Notes on a 73-residue minibinder against the NinB protein

The surface covered by the binder is a largely greasy patch on the NinB protein, a sequence from a viral metagenome. Helices supply most of it, with isoleucine, valine, leucine, tryptophan and tyrosine side chains. Short loops add glycines and a glutamine, and a glutamate brings negative charge. The structures and binding changes below are a computational model's predictions; none of them was observed in an experiment.

Target sequence: MKLIVRNQDDLTRFITLIKDRAIKPGKKYVAEFRQLSEKRTLDQNALFHLWCNVIEQETGQPADDVKEYIKQKFMLAVTKEIFDLDVPVWRTRDLNTVEFGVLLDNFKGWALDTLGIPLLTLEDKNFMEFYETYK
Starting design: QRISFFDLTAGFPPFEDREERREFFRLQRELYEAVDGDPSLAPFAARMLERIARSPNWREELRALIREVRALN

Computed backbone of the complex, before any changes:
């Protein structure tokens, strides 16, 4: 159980939820309470891997399989959108910032349209809560 | 010949509830595992899953589809 605590009312709710939790005999539990990190810059590669972790946690598919699927699915779309070409795309390690941005936009759109999973960016109000949930 | 889990997808699920969406993906994983036993069933399973995802009775229909695919293996 992980909760974001923004104020004293949230803290009271969290304490109530903890008090109401049944402890099974012979089971051990870990409790953690720490300050939420301030917003920080994530590079595009770190964001891509975070999003692969999100898909894994929501669907059960390994993040490495998600990574390879997204690369294979959207490398051609990057070529068509930026270069207006039908040639085979480069490896992801060969993408510049603009090209990688197109890949991420396609990944985000696909996840929402196909899986119903919203993938957030640093521009989103709740990004740090999202990051802490899925890191 | 193997298929990807993501090639066996339903489009955007209509579920606003996270636990209901996760339940759908759990059952979809069972369907994927059943189809992996006979990949020739993948086009049939994909078409049925797409329809089931929009059904008010999706749980029962999806469980029935999983049973049907398992029986065909």
């Amino acid at each position: 159980m992980k909760l974001i605590v923004r104020n004293q009312d949230d803290l009271t709710r969290f304490i109530t939820l903890i008090k109401d939790r049944a402890i099974k005999p012979g089971k051990k539990y870990v409790a953690e309470f720490r300050q939420l990190s301030e917003k920080r810059t994530l590079d595009q590669n770190a964001l891509f891997h975070l999003w692969c972790n999100v898909i894994e946690q929501e669907t059960g598919q390994p993040a490495d399989d998600v990574k390879e699927y997204i690369k294979q699915k959207f490398m051609l779309a990057v070529t068509k959108e930026i270069f207006d070409l039908d040639v085979p795309v480069w490896r992801t390690r060969d993408l510049n910032t603009v090209e990688f941005g197109v890949l991420l936009d396609n990944f985000k759109g696909w996840a929402l349209d196909t899986l119903g999973i919203p993938l957030l960016t640093l521009e989103d109000k709740n990004f740090m809560e999202f990051y802490e949930t899925y890191k | 010949q193997r298929i990807s889990f993501f090639d066996l997808t339903a489009g955007f699920p209509p579920f606003e509830d996270r636990e209901e969406r996760r339940e759908f993906f759990r059952l979809q994983r069972e369907l994927y595992e059943a189809v992996d036993g006979d990949p020739s069933l993948a086009p049939f399973a994909a078409r049925m899953l797409e329809r089931i995802a929009r059904s008010p009775n999706w749980r029962e229909e999806l469980r029935a589809l999983i049973r049907e695919v398992r029986a065909l293996n």

In the starting design, F6 on binder helix 1 sat in the greasiest part of the patch, against target residues I55, Q61, V66, Y69, W110 and L115. Binder helix 2 supplied F25, which lay against T59 and L115, and a group of arginines around E58. Each candidate below was built on the working design of the moment and compared with it.

The first candidate carried two edits on binder helix 2, R to H at position 18 and F to N at position 25. It was less likely to bind, by the model, and the working design stayed as it was. R18 had formed a salt bridge with target E58 and a hydrogen bond to Y134, while F25 had covered T59 and L115. Neither new side chain was placed with confidence. Asparagine is smaller and more polar than phenylalanine, which probably suits L115 poorly, but the pair cannot be separated here.

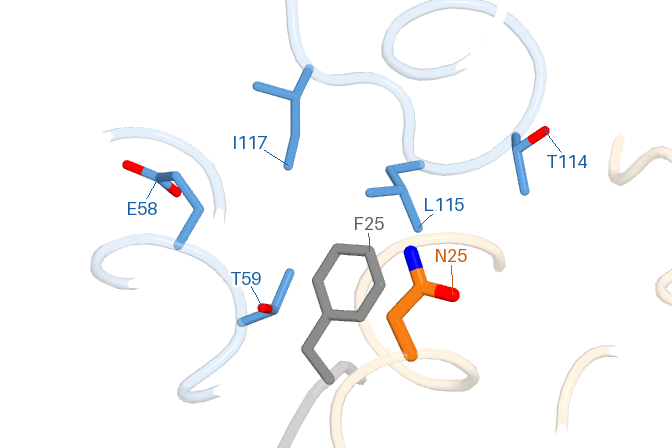
F to N at position 25, with the old side chain in gray, the new one in orange and target residues E58, T59, T114, L115 and I117 in blue. These views use one predicted model apiece and draw its polar contacts as dashes; only those that persist from model to model count as bonds in the text.

Next came F to I at position 5, on helix 1, together with F to Q at position 12, in the loop that follows. The pair was predicted to destabilize the complex, so it was dropped. F5 had lain against target Q61. F12 had touched L112, D113 and G116, and its backbone had hydrogen bonded to the backbone of D113. The model was unsure where either replacement went. Both edits removed an aromatic ring, a plausible cost, though which loss mattered more is unknown.

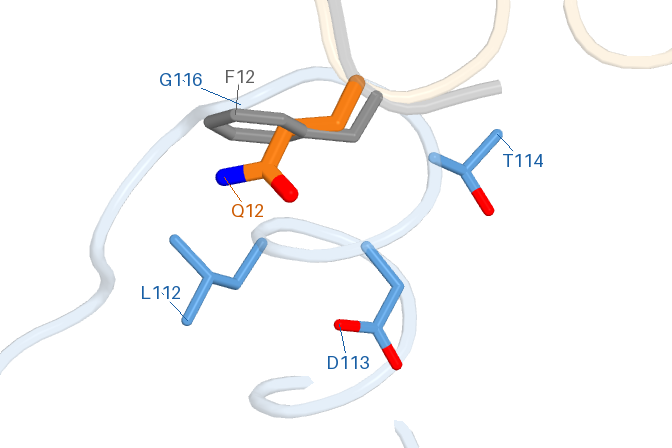
F to Q at position 12, shown with target residues L112, D113, T114 and G116.

A single edit followed, D to N at position 7 on helix 1. By the model this candidate was less likely to bind, and it was not kept. D7 had made a hydrogen bond to target Y69, whereas N7 had no reliable placement. Asparagine is nearly the same size and can still hydrogen bond, but it carries no charge. The inference is that the negative charge helped at Y69.

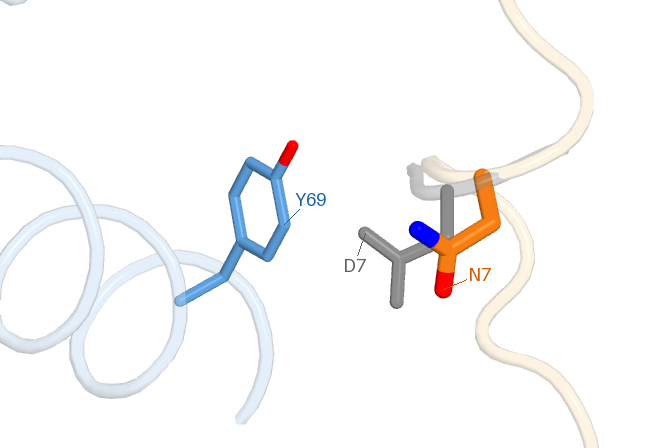
D to N at position 7, shown with target residue Y69.

The next candidate paired G to K at position 11, at the end of helix 1, with R to F at position 21 on helix 2. The model expected a less stable complex, and the working design was unchanged. G11 had made only slight contact with target D113, T114 and L115, while R21 had held a salt bridge with E58. Neither new residue was confidently positioned. Phenylalanine cannot replace that charge pairing, which may be part of the cost, but the lysine arrived with it and could share the blame.

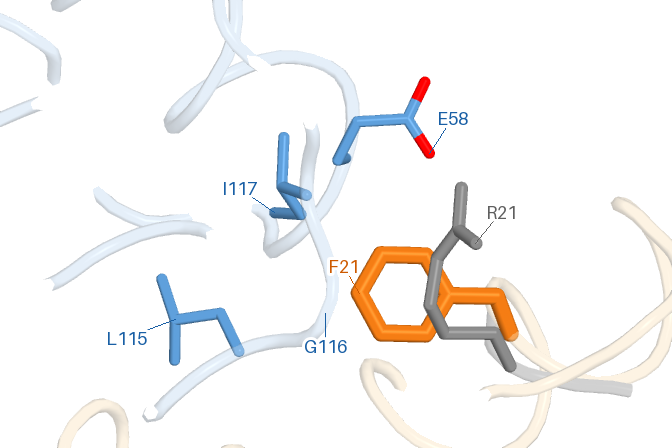
R to F at position 21, laid onto the earlier design's pose, with target residues E58, L115, G116 and I117.

Two edits away from the target came together: E to D at position 16, in the loop before helix 2, and Q to M at position 28 on helix 2. This candidate was predicted to stabilize the complex by a large margin and became the working design. Neither position had a steady target contact before or after. Elsewhere, F6 now reached T59, P14 lay against L115 and R21 touched G116, while T9 lost T114 and F12 lost both L112 and its backbone hydrogen bond. These mixed shifts do not explain so large a gain, and neither edit can be credited alone.

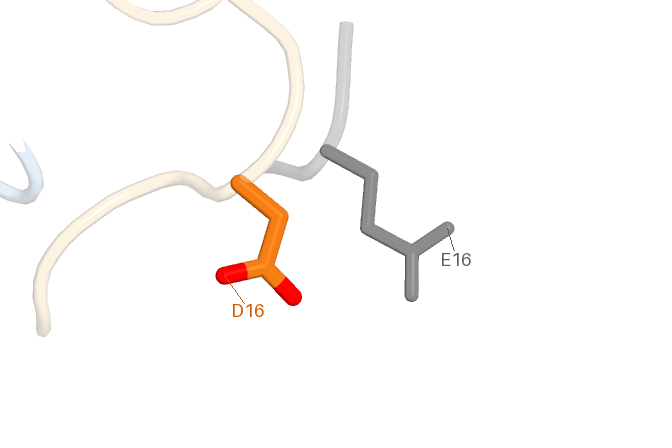
E to D at position 16, where no target residue is close enough to be drawn.

Position 5 was then edited alone, F to Q. The candidate was far less likely to bind, by the model, and was set aside. The new glutamine still lay against target Q61 and even gained a hydrogen bond to it. Other contacts went missing, however: P14 with L115, R21 with G116 and R29 with G60. Glutamine offers polarity where phenylalanine offered a greasy aromatic face, and the hydrogen bond seemingly did not repay that loss.

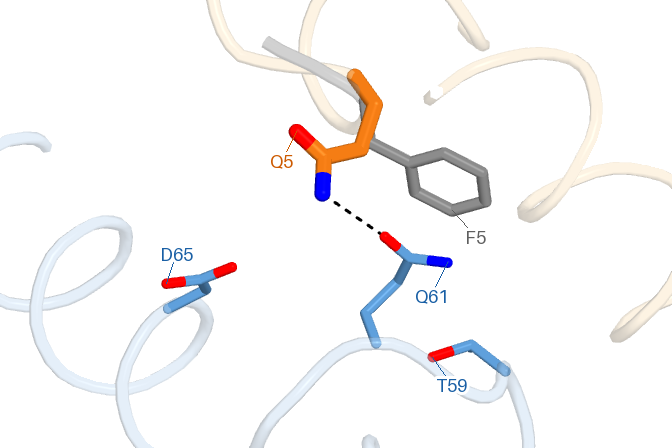
F to Q at position 5, shown with target residues T59, Q61 and D65.

The next candidate joined A to V at position 10 on helix 1 with R to E at position 29 on helix 2. It was predicted to destabilize the complex severely, so the working design stood. A10 had only grazed target T114, and R29 had rested against G60. Neither replacement had a dependable position in the model. R29E reverses a charge in an interface that already contains the target's E58, a likely source of repulsion, but the bulkier valine may also have contributed.

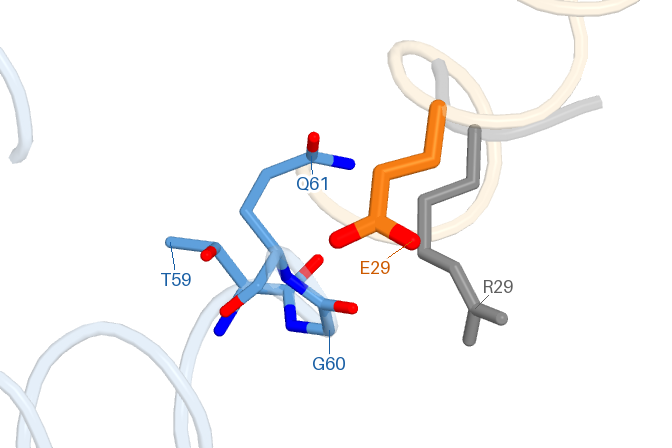
R to E at position 29, laid onto the earlier design's pose, with target residues T59, G60 and Q61.

F to N at position 5 was tried by itself. By the model, this candidate too was much less likely to bind, and F5 remained. The phenylalanine had covered target Q61, while the asparagine could not be placed with confidence. It is short and polar, so it probably buries less surface. With glutamine also costly here, an amide looks like a poor substitute for the ring.

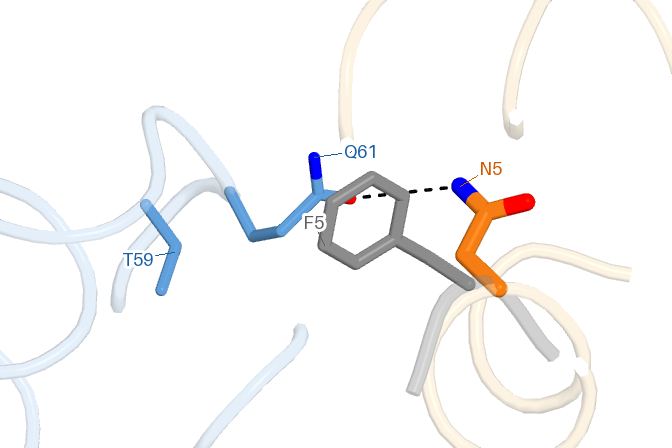
F to N at position 5, shown with target residues T59 and Q61.

In the loop after helix 1, P to N at position 14 was the only edit. The complex was predicted to be less stable, and P14 was retained. The proline had lain against target L115. The asparagine turned to G116 and made hydrogen bonds to the backbone of L112, D113 and G116, while F6 lost its contact with T59. The candidate gained polar contacts yet still fared worse, perhaps because a nonpolar side chain suits L115 better.

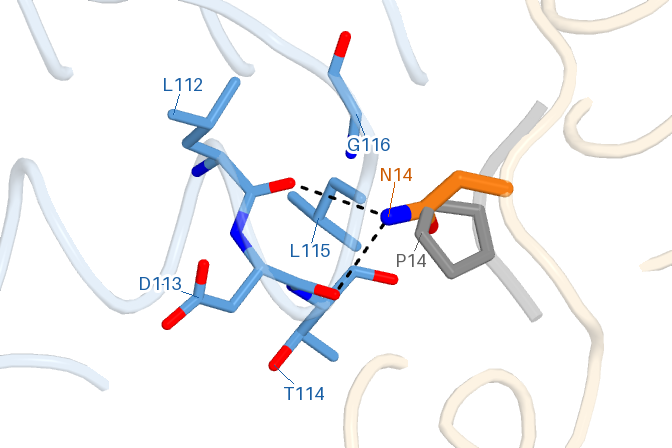
P to N at position 14, shown with target residues L112, D113, T114, L115 and G116.

T to Q at position 9, on helix 1, gave a candidate that was far less likely to bind, by the model. The working design did not change. T9 had made only faint contact with target L115. Q9 lay against T114 and L115 and hydrogen bonded to the backbone of T114, and D7, R18 and R21 gained contacts as well. In exchange, F5 came away from Q61, F6 from T59 and P14 from L115. The longer side chain may have been paid for with greasy contacts nearby.

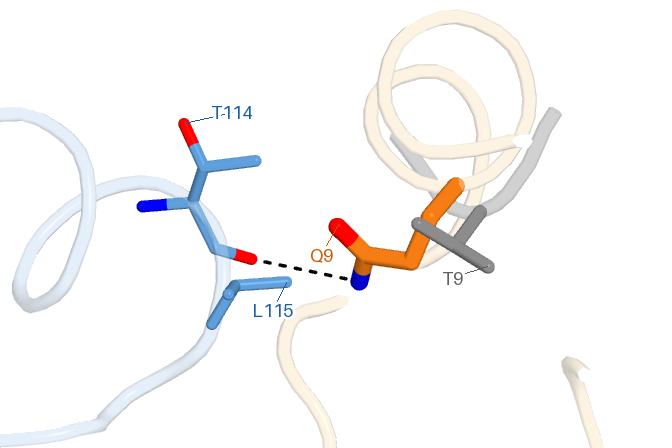
T to Q at position 9, shown with target residues T114 and L115.

R to H at position 18 now came back without a partner. The model saw essentially no change in binding, and the arginine was kept. R18 had formed a salt bridge with target E58, and H18 made a hydrogen bond to the same residue. That retained polar link may explain the tolerance, even though R21 lost its salt bridge with E58 and its contact with I117, and R22 lost a hydrogen bond to the backbone of Q57. The result also casts more suspicion on F25N in the first candidate, though the background had since changed.

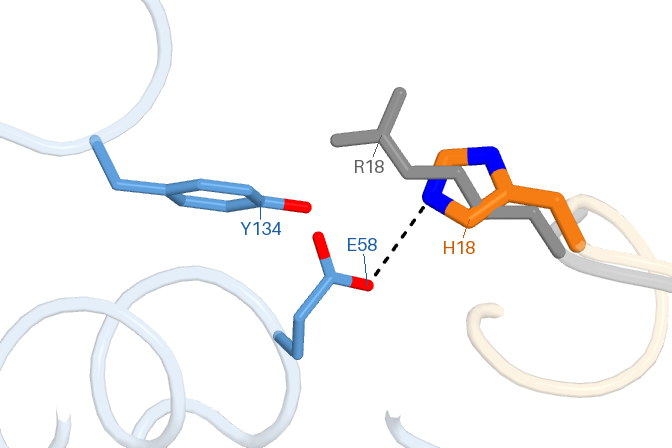
R to H at position 18, shown with target residues E58 and Y134.

R to A at position 29, again on helix 2, was likewise predicted to leave binding about where it was, and it was not carried forward. R29 had rested against target G60; the much smaller alanine made only marginal contact with Q61. The arginine's reach and charge therefore seem to matter little here. If so, the severe loss seen with R29E came from the added negative charge, from A10V, or from both, rather than from the missing arginine.

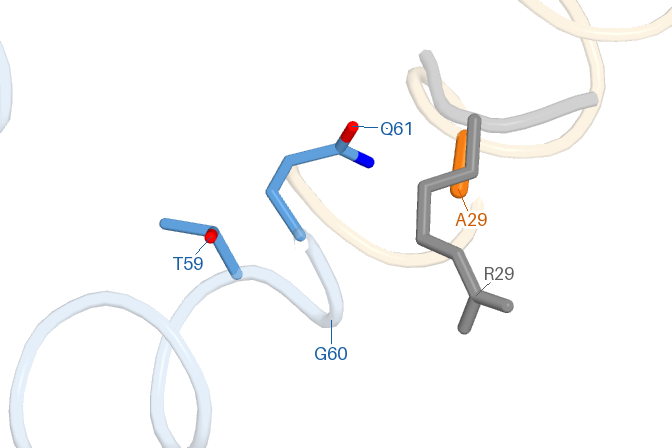
R to A at position 29, shown with target residues T59, G60 and Q61.

Two more helix 2 edits were combined, F to K at position 25 and R to T at position 29. This candidate was much less likely to bind, by the model, and the working design stayed in place. F25 had covered target T59 and L115, and R29 had touched G60. Neither new side chain had a trustworthy position. Since alanine was tolerated at position 29, the likelier culprit is a charged lysine replacing a greasy ring beside L115, but the pair leaves this unproven.

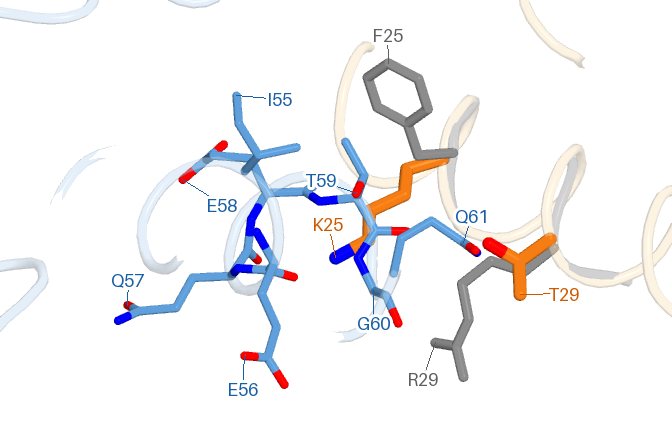
F to K at position 25 and R to T at position 29, laid onto the earlier design's pose, with target residues I55, E56, Q57, E58, T59, G60 and Q61.

On helix 3, away from the target, I to F at position 52 was edited alone. The candidate was predicted to stabilize the complex and became the new working design. Position 52 had no steady target contact with either residue. Elsewhere, D7 now also lay against Y69 and P14 against T114, while F6 lost T59 and R21 lost its salt bridge with E58. Any benefit must be indirect, and the contacts do not show how it arose.

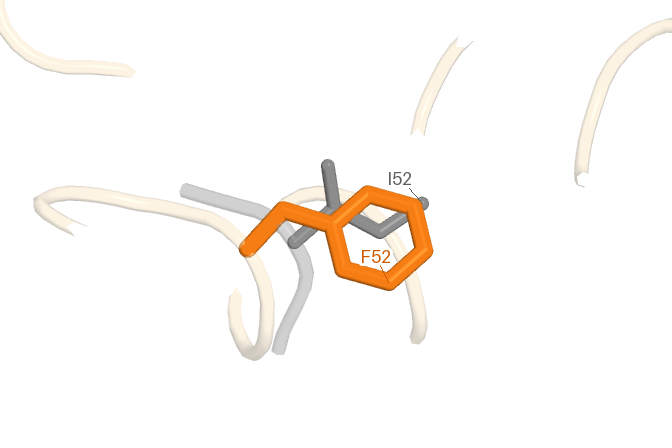
I to F at position 52, where no target residue is close enough to be drawn.

F to L at position 15, in the loop before helix 2, came next. By the model the candidate was more likely to bind, and it replaced the working design. Both the phenylalanine and the leucine made only slight contact with target G116, and no other contact changed. Leucine keeps the position greasy with a smaller side chain, but the contacts do not account for the gain.

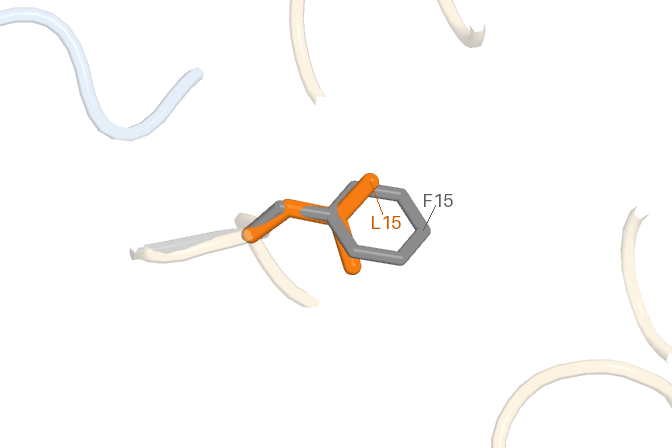
F to L at position 15, where no target residue is close enough to be drawn.

The next candidate combined F to W at position 6 on helix 1 with R to Y at position 18 on helix 2. It was predicted to destabilize the complex strongly and was not adopted. W6 kept every target contact of F6 and added T59, yet S4 and D7 both lost Y69. Y18 gave up the salt bridge with E58 and hardly met that residue. The larger tryptophan may have disturbed its neighbors, but the lost charge at position 18 could also have contributed.

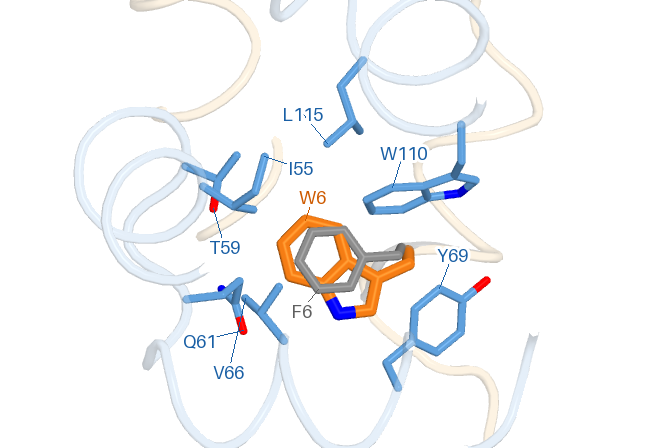
F to W at position 6, shown with target residues I55, T59, Q61, V66, Y69, W110 and L115.

V to P at position 35, on helix 2 but clear of the target, was a single edit. The model rated this candidate less likely to bind, and V35 stayed. There was no steady target contact to lose. Proline lacks the backbone hydrogen that helices normally use for hydrogen bonding, so a weakened helix is the probable cause.

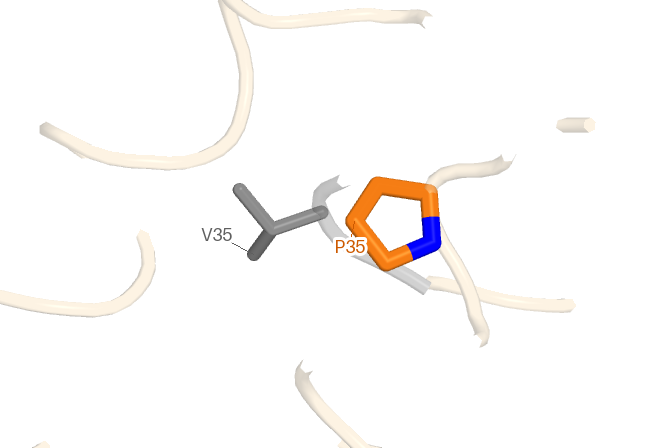
V to P at position 35, where no target residue is close enough to be drawn.

Finally, R to D at position 21 was combined with R to K at position 22, both on helix 2. The complex was predicted to be far less stable, and the working design was left alone. R21 had lain against target G116 and hydrogen bonded to its backbone. R22 had done the same with the backbone of Q57 while holding a salt bridge with E58. Neither replacement was placed reliably. Lysine keeps the positive charge, whereas aspartate reverses it in an interface containing E58, so the aspartate is the likelier problem, though not an isolated one.

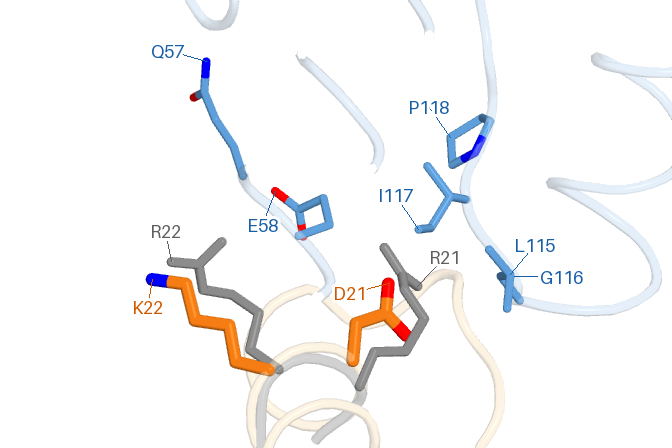
R to D at position 21 and R to K at position 22, laid onto the earlier design's pose, with target residues Q57, E58, L115, G116, I117 and P118.

The overall best was the working design carrying D16, M28, F52 and L15, predicted to be far more likely to bind than the starting design.

Final design: QRISFFDLTAGFPPLDDREERREFFRLMRELYEAVDGDPSLAPFAARMLERFARSPNWREELRALIREVRALN

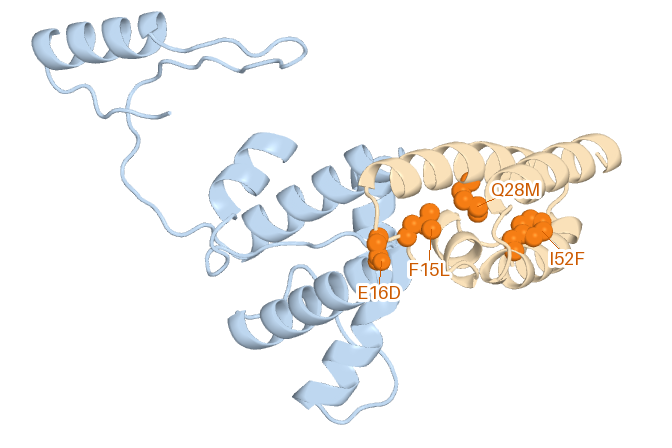
The whole final complex, with the target in pale blue, the binder in pale orange and the side chains that differ from the start as orange spheres.

What this target wants, as far as the predictions go, is a greasy, aromatic core with positive charge beside it. F6 fills the center, against I55, Q61, V66, Y69, W110 and L115; tryptophan there is doubtful, having been tried only alongside R18Y. F5, against Q61, is the clearest case for keeping an aromatic ring, since both amides did much worse on their own. F25 should probably stay greasy to suit T59 and L115, although its polar and charged replacements were always tested with a second edit.

Around that core, the predictions favor an acid at position 7 for Y69 and a compact, nonpolar proline at position 14 near L115. They favor threonine over glutamine at position 9. Near E58, position 18 appears to accept arginine or histidine. R21 and R22 are best kept basic, with the caution that neither was tested alone. Position 29 tolerates alanine, while an acid there is a risk not yet separated from A10V.

The predictions warn against trading greasy cover for extra hydrogen bonds, as the glutamines at positions 5 and 9 and the asparagine at position 14 did. They also favor attention to residues that hardly touch the target: I52F and F15L each helped alone, and E16D with Q28M helped greatly as a pair, for reasons the contacts do not reveal. Proline within helix 2 is best avoided.